Client: Which surface of the target does this minibinder cover? The target is a YbaB/EbfC family DNA-binding protein from Nocardiopsis.

Target sequence: MERSLEQLRQTQERLAEASANLESVTAEAVSKDRMLSVTVNARGEIAELRFHTDKYRMMAPAELASAIVEVVERARRDVARQVSDAMGGLIPGDSAAREQAVAGDPTALLEELGLGKVHPPT

Starting binder: SIIFMAYLTVIVAAIFQAYKILKKSPPEERKKVLAKLKKQLVKIIDDLGESPLLSEDEKEYIRGISSKIENMNEKEEEEVLDKLDKILS

This is the structural model for those sequences.
Amino acid sequence: MERSLEQLRQTQERLAEASANLESVTAEAVSKDRMLSVTVNARGEIAELRFHTDKYRMMAPAELASAIVEVVERARRDVARQVSDAMGGLIPGDSAAREQAVAGDPTALLEELGLGKVHPPT
Amino acid sequence: SIIFMAYLTVIVAAIFQAYKILKKSPPEERKKVLAKLKKQLVKIIDDLGESPLLSEDEKEYIRGISSKIENMNEKEEEEVLDKLDKILS
């Protein structure tokens, strides 16, 4: 009993350490033609957008916008993967509990339990 | 946000683990064990809800989870446990 309770307490300590490491997570994505790159930070925000060539001057505005959106989406997926990897070793519980928590939609589960709001932040 | 969803997954996993610890407890000790588990969950959730990596709306959502757990009466506890029993059975 006390060892099981201690396991949950240790999760708190590991999360504090993981939170500090997550602050430094970033990802860079480069367009396929390498003309632009985007760096995204741990919150999923664009930290930097760089043009590496003058090709953007010859692109239609809609074409350029689509290229930027595509690169941003790839950088955000990369950050999501890095965060998932960093948090995966810290998710508490035995393998069954962990698998159920990871497989589910956490906002839907929290709402079902009566612990979440109907409209979570976006 | 990416970080927010990861934090919510950790919260759900902690709740699931707390439920499993409670169910393994002798029936005569469950009230005491539940009180300890609620305190541990509140501490975990509060720490996550203070993270500078979250927006103020995301922090408020997480603090709301902590507040609900901390302030649950016995009827609300039973309702949550019944729902967990269905999810995890």

Consultant: It covers a broad, largely nonpolar surface. Binder helix 1 lies against the target's V83, M87, P92, A101 and P106. Helix 2 follows the target's N-terminal helix past L8, Q12 and L15, while helices 3 and 4 meet the target's C-terminal stretch, including L113, L115 and P121. All structures and binding changes here are computed predictions rather than observations.

Client: What does I21W do in binder helix 1?

Consultant: It is predicted to be neutral. Isoleucine touches target S4, and the larger tryptophan also reaches Q7 and L8. Meanwhile, binder Q40 loses its hydrogen bond to the target's L5 backbone, so gains and losses may cancel. The starting design remains the current lead.

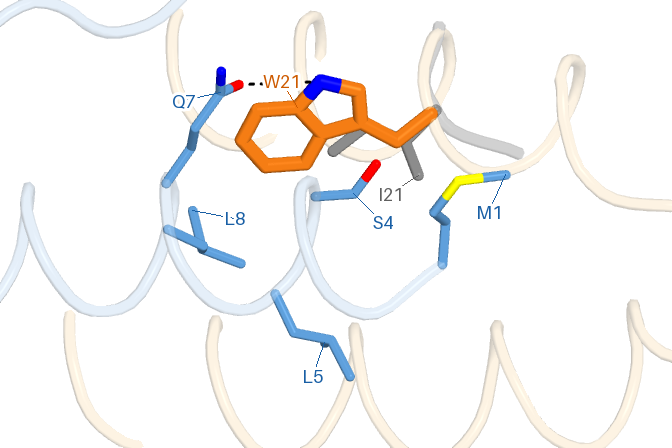
I21W beside target S4, Q7 and L8, with the old side chain gray, the new one orange and target residues blue. Throughout, dashed lines are the polar contacts of just the one model drawn; only those that persist from model to model count as bonds in the text.

Client: How about A6S+L8M+K43F?

Consultant: This variant is also predicted to be neutral. Serine 6 rests against target M87, which alanine only grazes. Methionine 8 keeps target P106 and L110 and adds T107, although binder M5 loses that same partner. Phenylalanine 43 meets target Q12 as lysine does. The contacts seem mostly redistributed.

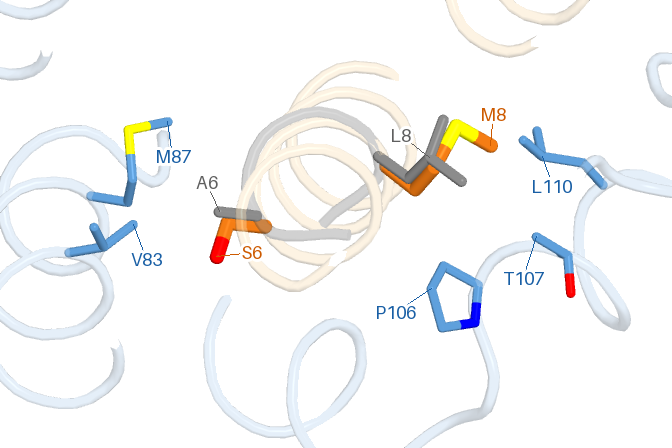
L8M and A6S with target V83, M87, P106, T107 and L110.

Client: And A6M+V10I+D47T?

Consultant: That combination is predicted to be beneficial and becomes the current lead. The binder's small A6 and V10 hardly reach the target, whereas methionine 6 lies against target S84 and M87, and isoleucine 10 against L15 and M87. Threonine 47 preserves aspartate's hydrogen bond to target Q12 and adds contact with A16. Extra nonpolar bulk plausibly fills spare room, but no single mutation can take the credit.

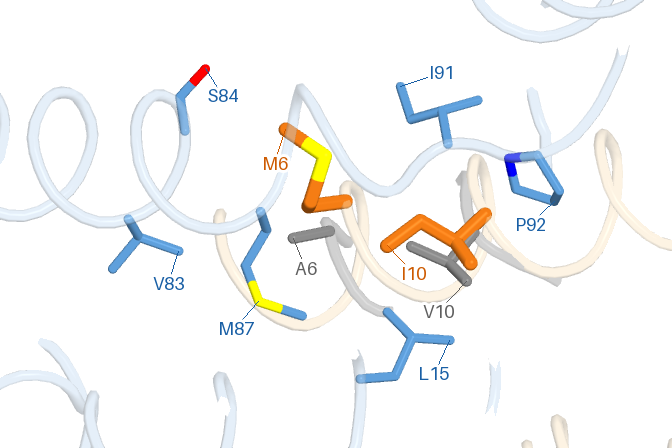
V10I and A6M among target L15, S84, M87 and I91.

Client: On that new lead, what happens with V80I?

Consultant: The prediction is neutral, so valine stays. In helix 4, valine just brushes target L113, while isoleucine contacts both L113 and L115. The chemistry suits those leucines, yet the added contact brings no evident advantage.

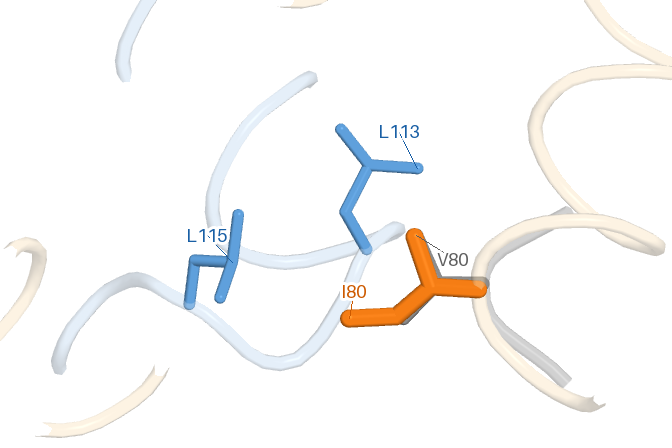
V80I next to target L113 and L115.

Client: What about Y7S+I21W+I44Q?

Consultant: Together they are predicted to be neutral. Serine 7 gives up tyrosine's hydrogen bond to target S19 and most of its contact with M87. Glutamine 44 trades target L8 and Q12 for T11 and L15. Tryptophan 21 hydrogen-bonds to target S4 and extends over Q7 and L8, which may offset the losses.

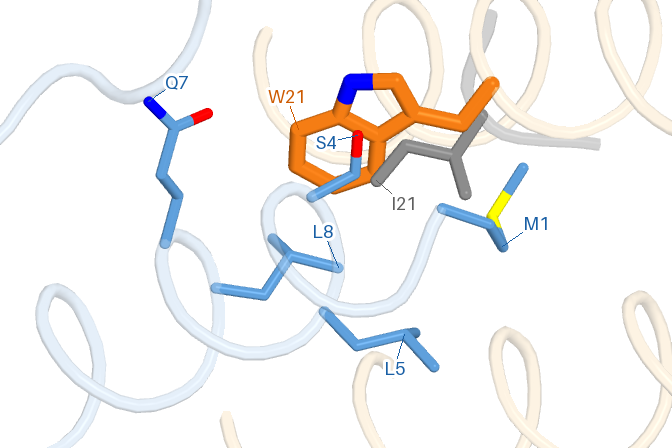
I21W with target S4, L5, Q7 and L8.

Client: Does M6I change anything?

Consultant: It is predicted to be neutral, and methionine is retained. The shorter, branched isoleucine keeps target S84 but no longer reaches M87. That particular contact therefore seems dispensable at binder position 6.

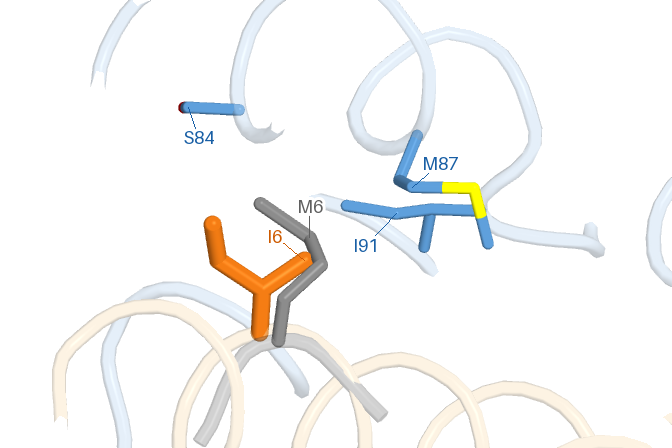
M6I near target S84, M87 and I91.

Client: What comes of E58I in helix 3?

Consultant: This too is predicted to be neutral. Glutamate and isoleucine both lie against target P121. A proline ring can rest on the carbon atoms of either side chain, which may be why removing the charge matters little.

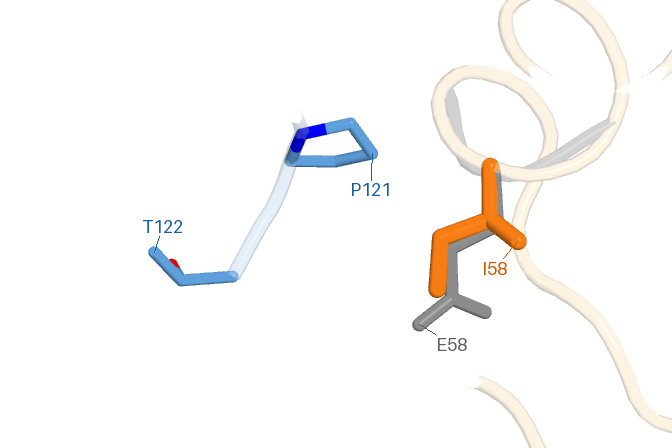
E58I alongside target P121 and T122.

Client: And I44Q by itself?

Consultant: Alone, it is predicted to be deleterious. Isoleucine contacts target L8 and Q12, but the polar glutamine keeps only Q12, and binder Q40 also loses target L8 and R9. Uncovering the target's L8 is a likely cost. That would fit the earlier neutral variant containing I44Q, where binder W21 reaches that leucine.

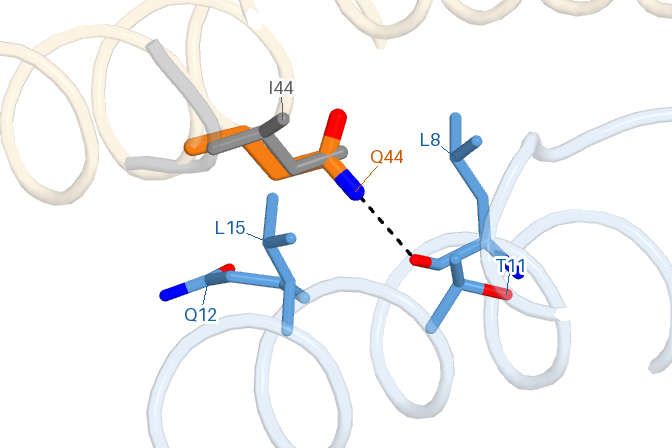
I44Q facing target L8, T11, Q12 and L15.

Client: How does I2Q+M5V+I44Y fare?

Consultant: The set is predicted to be deleterious. Glutamine 2 still touches target A80, but valine 5 is too short to keep methionine's hold on target P106 and T107. Tyrosine 44 contacts target T11, Q12 and L15 while leaving L8. Either loss could matter, and this variant cannot separate them.

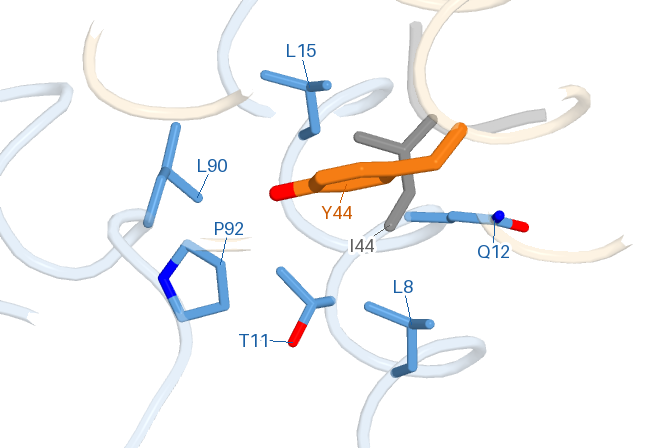
I44Y amid target L8, T11, Q12 and L15.

Client: What is the effect of K20F?

Consultant: The effect is predicted to be neutral. Lysine forms a salt bridge with target D94 and touches A97, while phenylalanine keeps only A97. Salt bridges near solvent often contribute little overall, because water competes for the charges, and that may apply here.

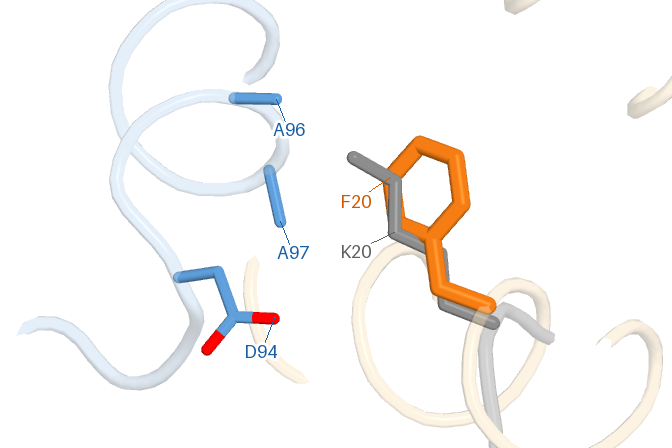
K20F by target D94, A96 and A97.

Client: What about M5W+I10Y+K68L?

Consultant: This variant is predicted to be deleterious. Tryptophan 5 retains target P106 and T107, and leucine 68 retains target L115. Tyrosine 10 adds target L90 and I91, plus hydrogen bonds to the backbone of M87 and G88. Elsewhere, though, binder L8 loses target L110, and binder V12 loses target L109. The large rings may shift how helix 1 sits, but the contacts alone do not settle it.

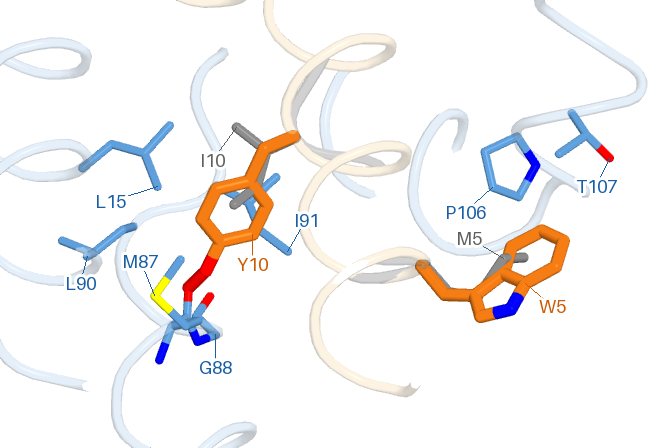
I10Y and M5W with target L15, M87, G88, P106 and T107.

Client: And Q17V+I44Y+Y61T?

Consultant: These mutations are predicted to be deleterious as a group. The binder's Y61 spreads across target G116, K117, P120 and P121, whereas the small threonine meets only V118. Tyrosine 44 again gives up target L8, and valine 17 moves from target G93 to P92. Losing the broad ring at 61 is a plausible cause, though I44Y appears in another deleterious variant too.

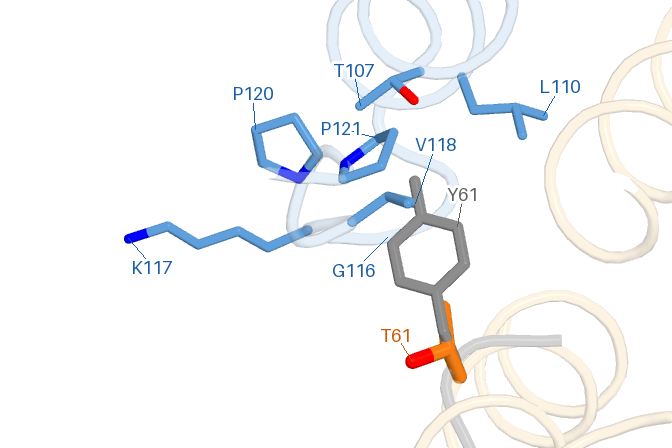
Y61T beside target G116, K117, V118, P120 and P121.

Client: Where does I2N+A13S+T47D come out?

Consultant: It is predicted to be deleterious. Asparagine 2 nearly loses target A80. Aspartate 47 keeps the hydrogen bond to target Q12 but drops A16, and binder L48 parts from target L15. Serine 13 stays against target P92 and gains a hydrogen bond to its backbone. Each mutation adds polarity, so I infer that lost nonpolar packing outweighs the new bond.

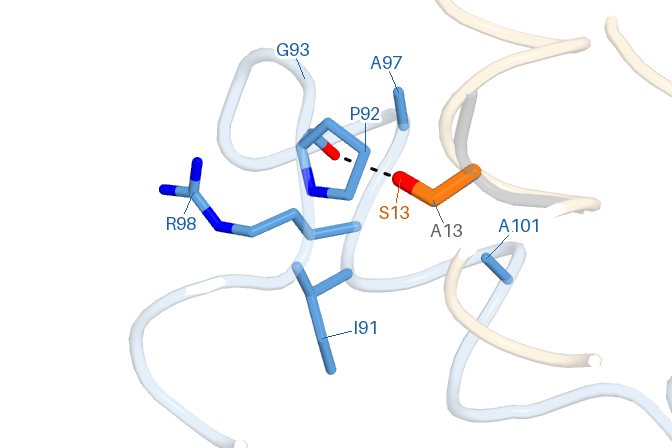
A13S near target I91, P92, G93 and A101.

Client: Back at position 20, what does K20H do?

Consultant: Histidine is predicted to be neutral. It loses the salt bridge to target D94 and only skims A97 and Q100. Together with K20F, this suggests that the lead does not depend on that charge pair.

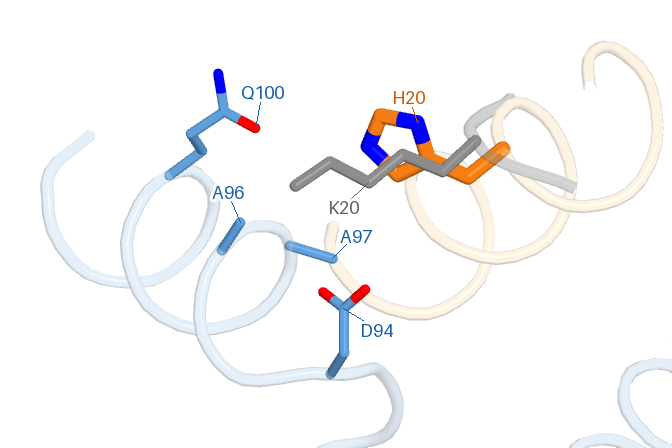
K20H with target D94, A97 and Q100.

Client: How about I2M+M6I+Q40E?

Consultant: The combination is predicted to be neutral, leaving the lead unchanged. Methionine 2 keeps target A80, and isoleucine 6 here keeps both target S84 and M87. Glutamate 40 forms a salt bridge with target R9 but loses glutamine's contact with target L8, possibly an even trade.

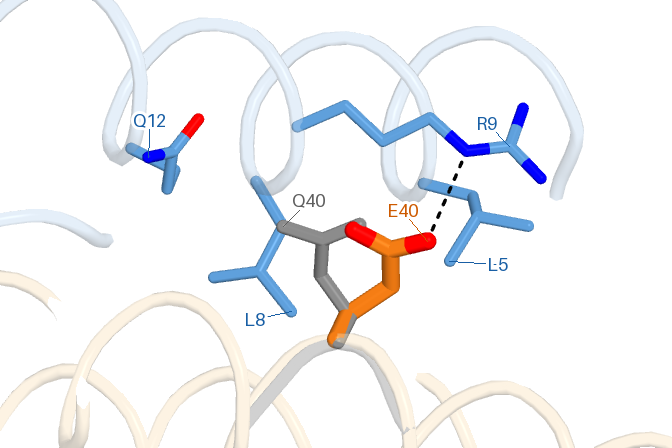
Q40E among target L5, L8, R9 and Q12.

Client: And I2M+L37V+P52A?

Consultant: This one is predicted to be beneficial, and all three mutations join the current lead. Methionine 2 touches target A80 as before, while valine 37 draws back from target L5. In the binder loop, alanine 52 preserves proline's contact with target E23 and its backbone hydrogen bond to R43. These contacts do not explain the gain. Replacing proline might let the loop settle more easily, but that is conjecture.

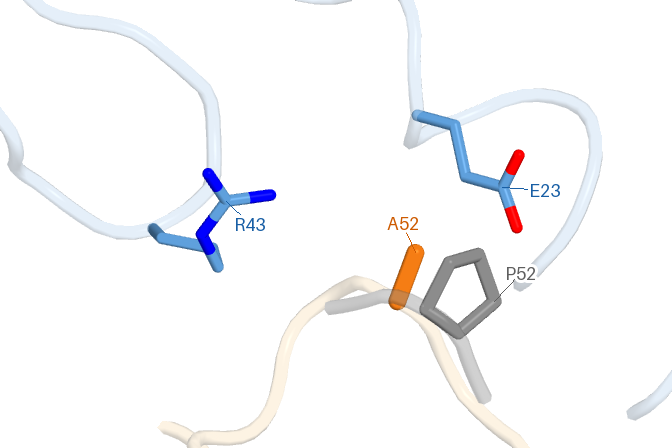
P52A next to target E23 and R43.

Client: From there, what does A13I+Q40W+K43L give?

Consultant: The result is predicted to be deleterious. Isoleucine 13 exchanges alanine's contact with target P92 for I91, R98 and A101. Tryptophan 40 keeps target L8 and R9, and leucine 43 closes on target Q12, but binder I44 loses target L8. The added bulk may disturb packing that already fits.

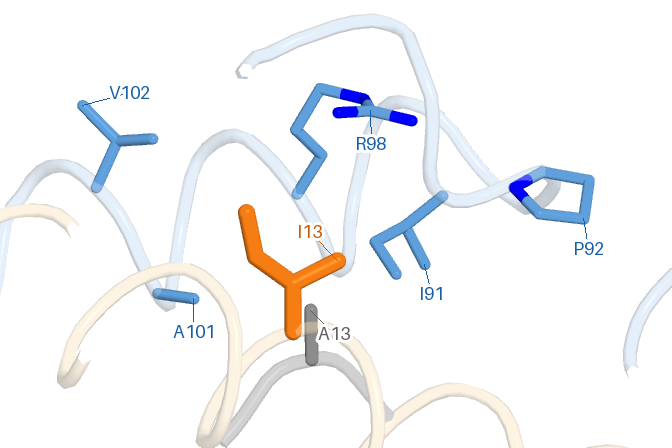
A13I amid target I91, P92, R98 and A101.

Client: What about L48M in helix 2?

Consultant: It is predicted to be beneficial and is carried forward. Both leucine and methionine contact target L15, so the visible differences lie elsewhere. Binder Y7 gains target L15, binder I10 shifts from target L15 to L90, and binder M2 gains target S84, although binder S51 loses a hydrogen bond to target S19. The flexible, unbranched methionine may let the surrounding side chains fit together better.

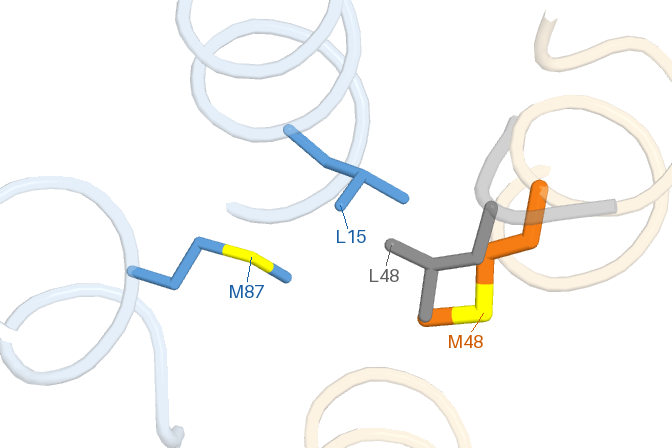
L48M with target L15 and M87.

Client: Which design is best overall?

Consultant: The one carrying I2M+A6M+V10I+L37V+D47T+L48M+P52A. It is predicted to be far better than the starting design, and its interface is modelled with confidence.

Its sequence is: SMIFMMYLTIIVAAIFQAYKILKKSPPEERKKVLAKVKKQLVKIIDTMGESALLSEDEKEYIRGISSKIENMNEKEEEEVLDKLDKILS

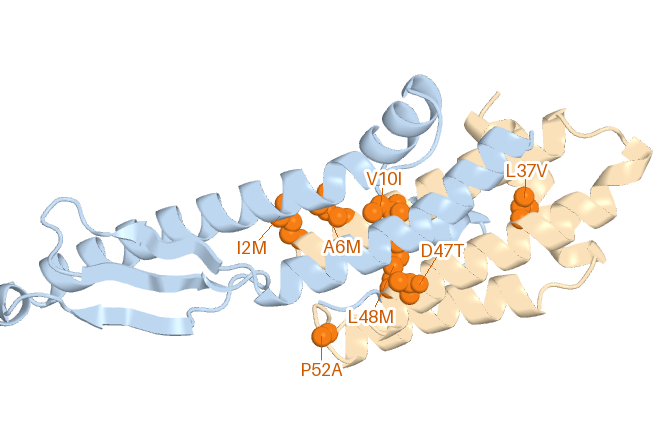
The whole final complex, with the target pale blue, the binder pale orange and side chains that differ from the start as orange spheres.

Client: So what does this target want from a binder?

Consultant: The predictions favor medium-sized nonpolar side chains around the target's L15 and its stretch from S84 to I91. In the binder, that means methionine at 48, the only benefit isolated by a single mutation, along with methionine or isoleucine at 6 and isoleucine at 10. Threonine at 47 combines packing with a hydrogen bond to target Q12. The choices at 6, 10 and 47 gain only as a group, as do binder M2, V37 and A52.

They also favor keeping target L8 covered, here by binder I44, and probably a long side chain at binder position 5, alanine at 13 and a broad ring at 61. Binder V12, F16, I65 and L84 supply further nonpolar contacts, though no variant changes them. Binder positions 20, 21, 58 and 80 tolerate the substitutions tried without predicted gain.

The predictions argue against glutamine or tyrosine at binder position 44 in the absence of compensating changes. Less certainly, since the evidence comes from combinations, they disfavor polar residues at 2 and crowding at 5, 10 or 13. An extra hydrogen bond or salt bridge is no assurance of better predicted binding, and the favored designs preserve a close nonpolar fit.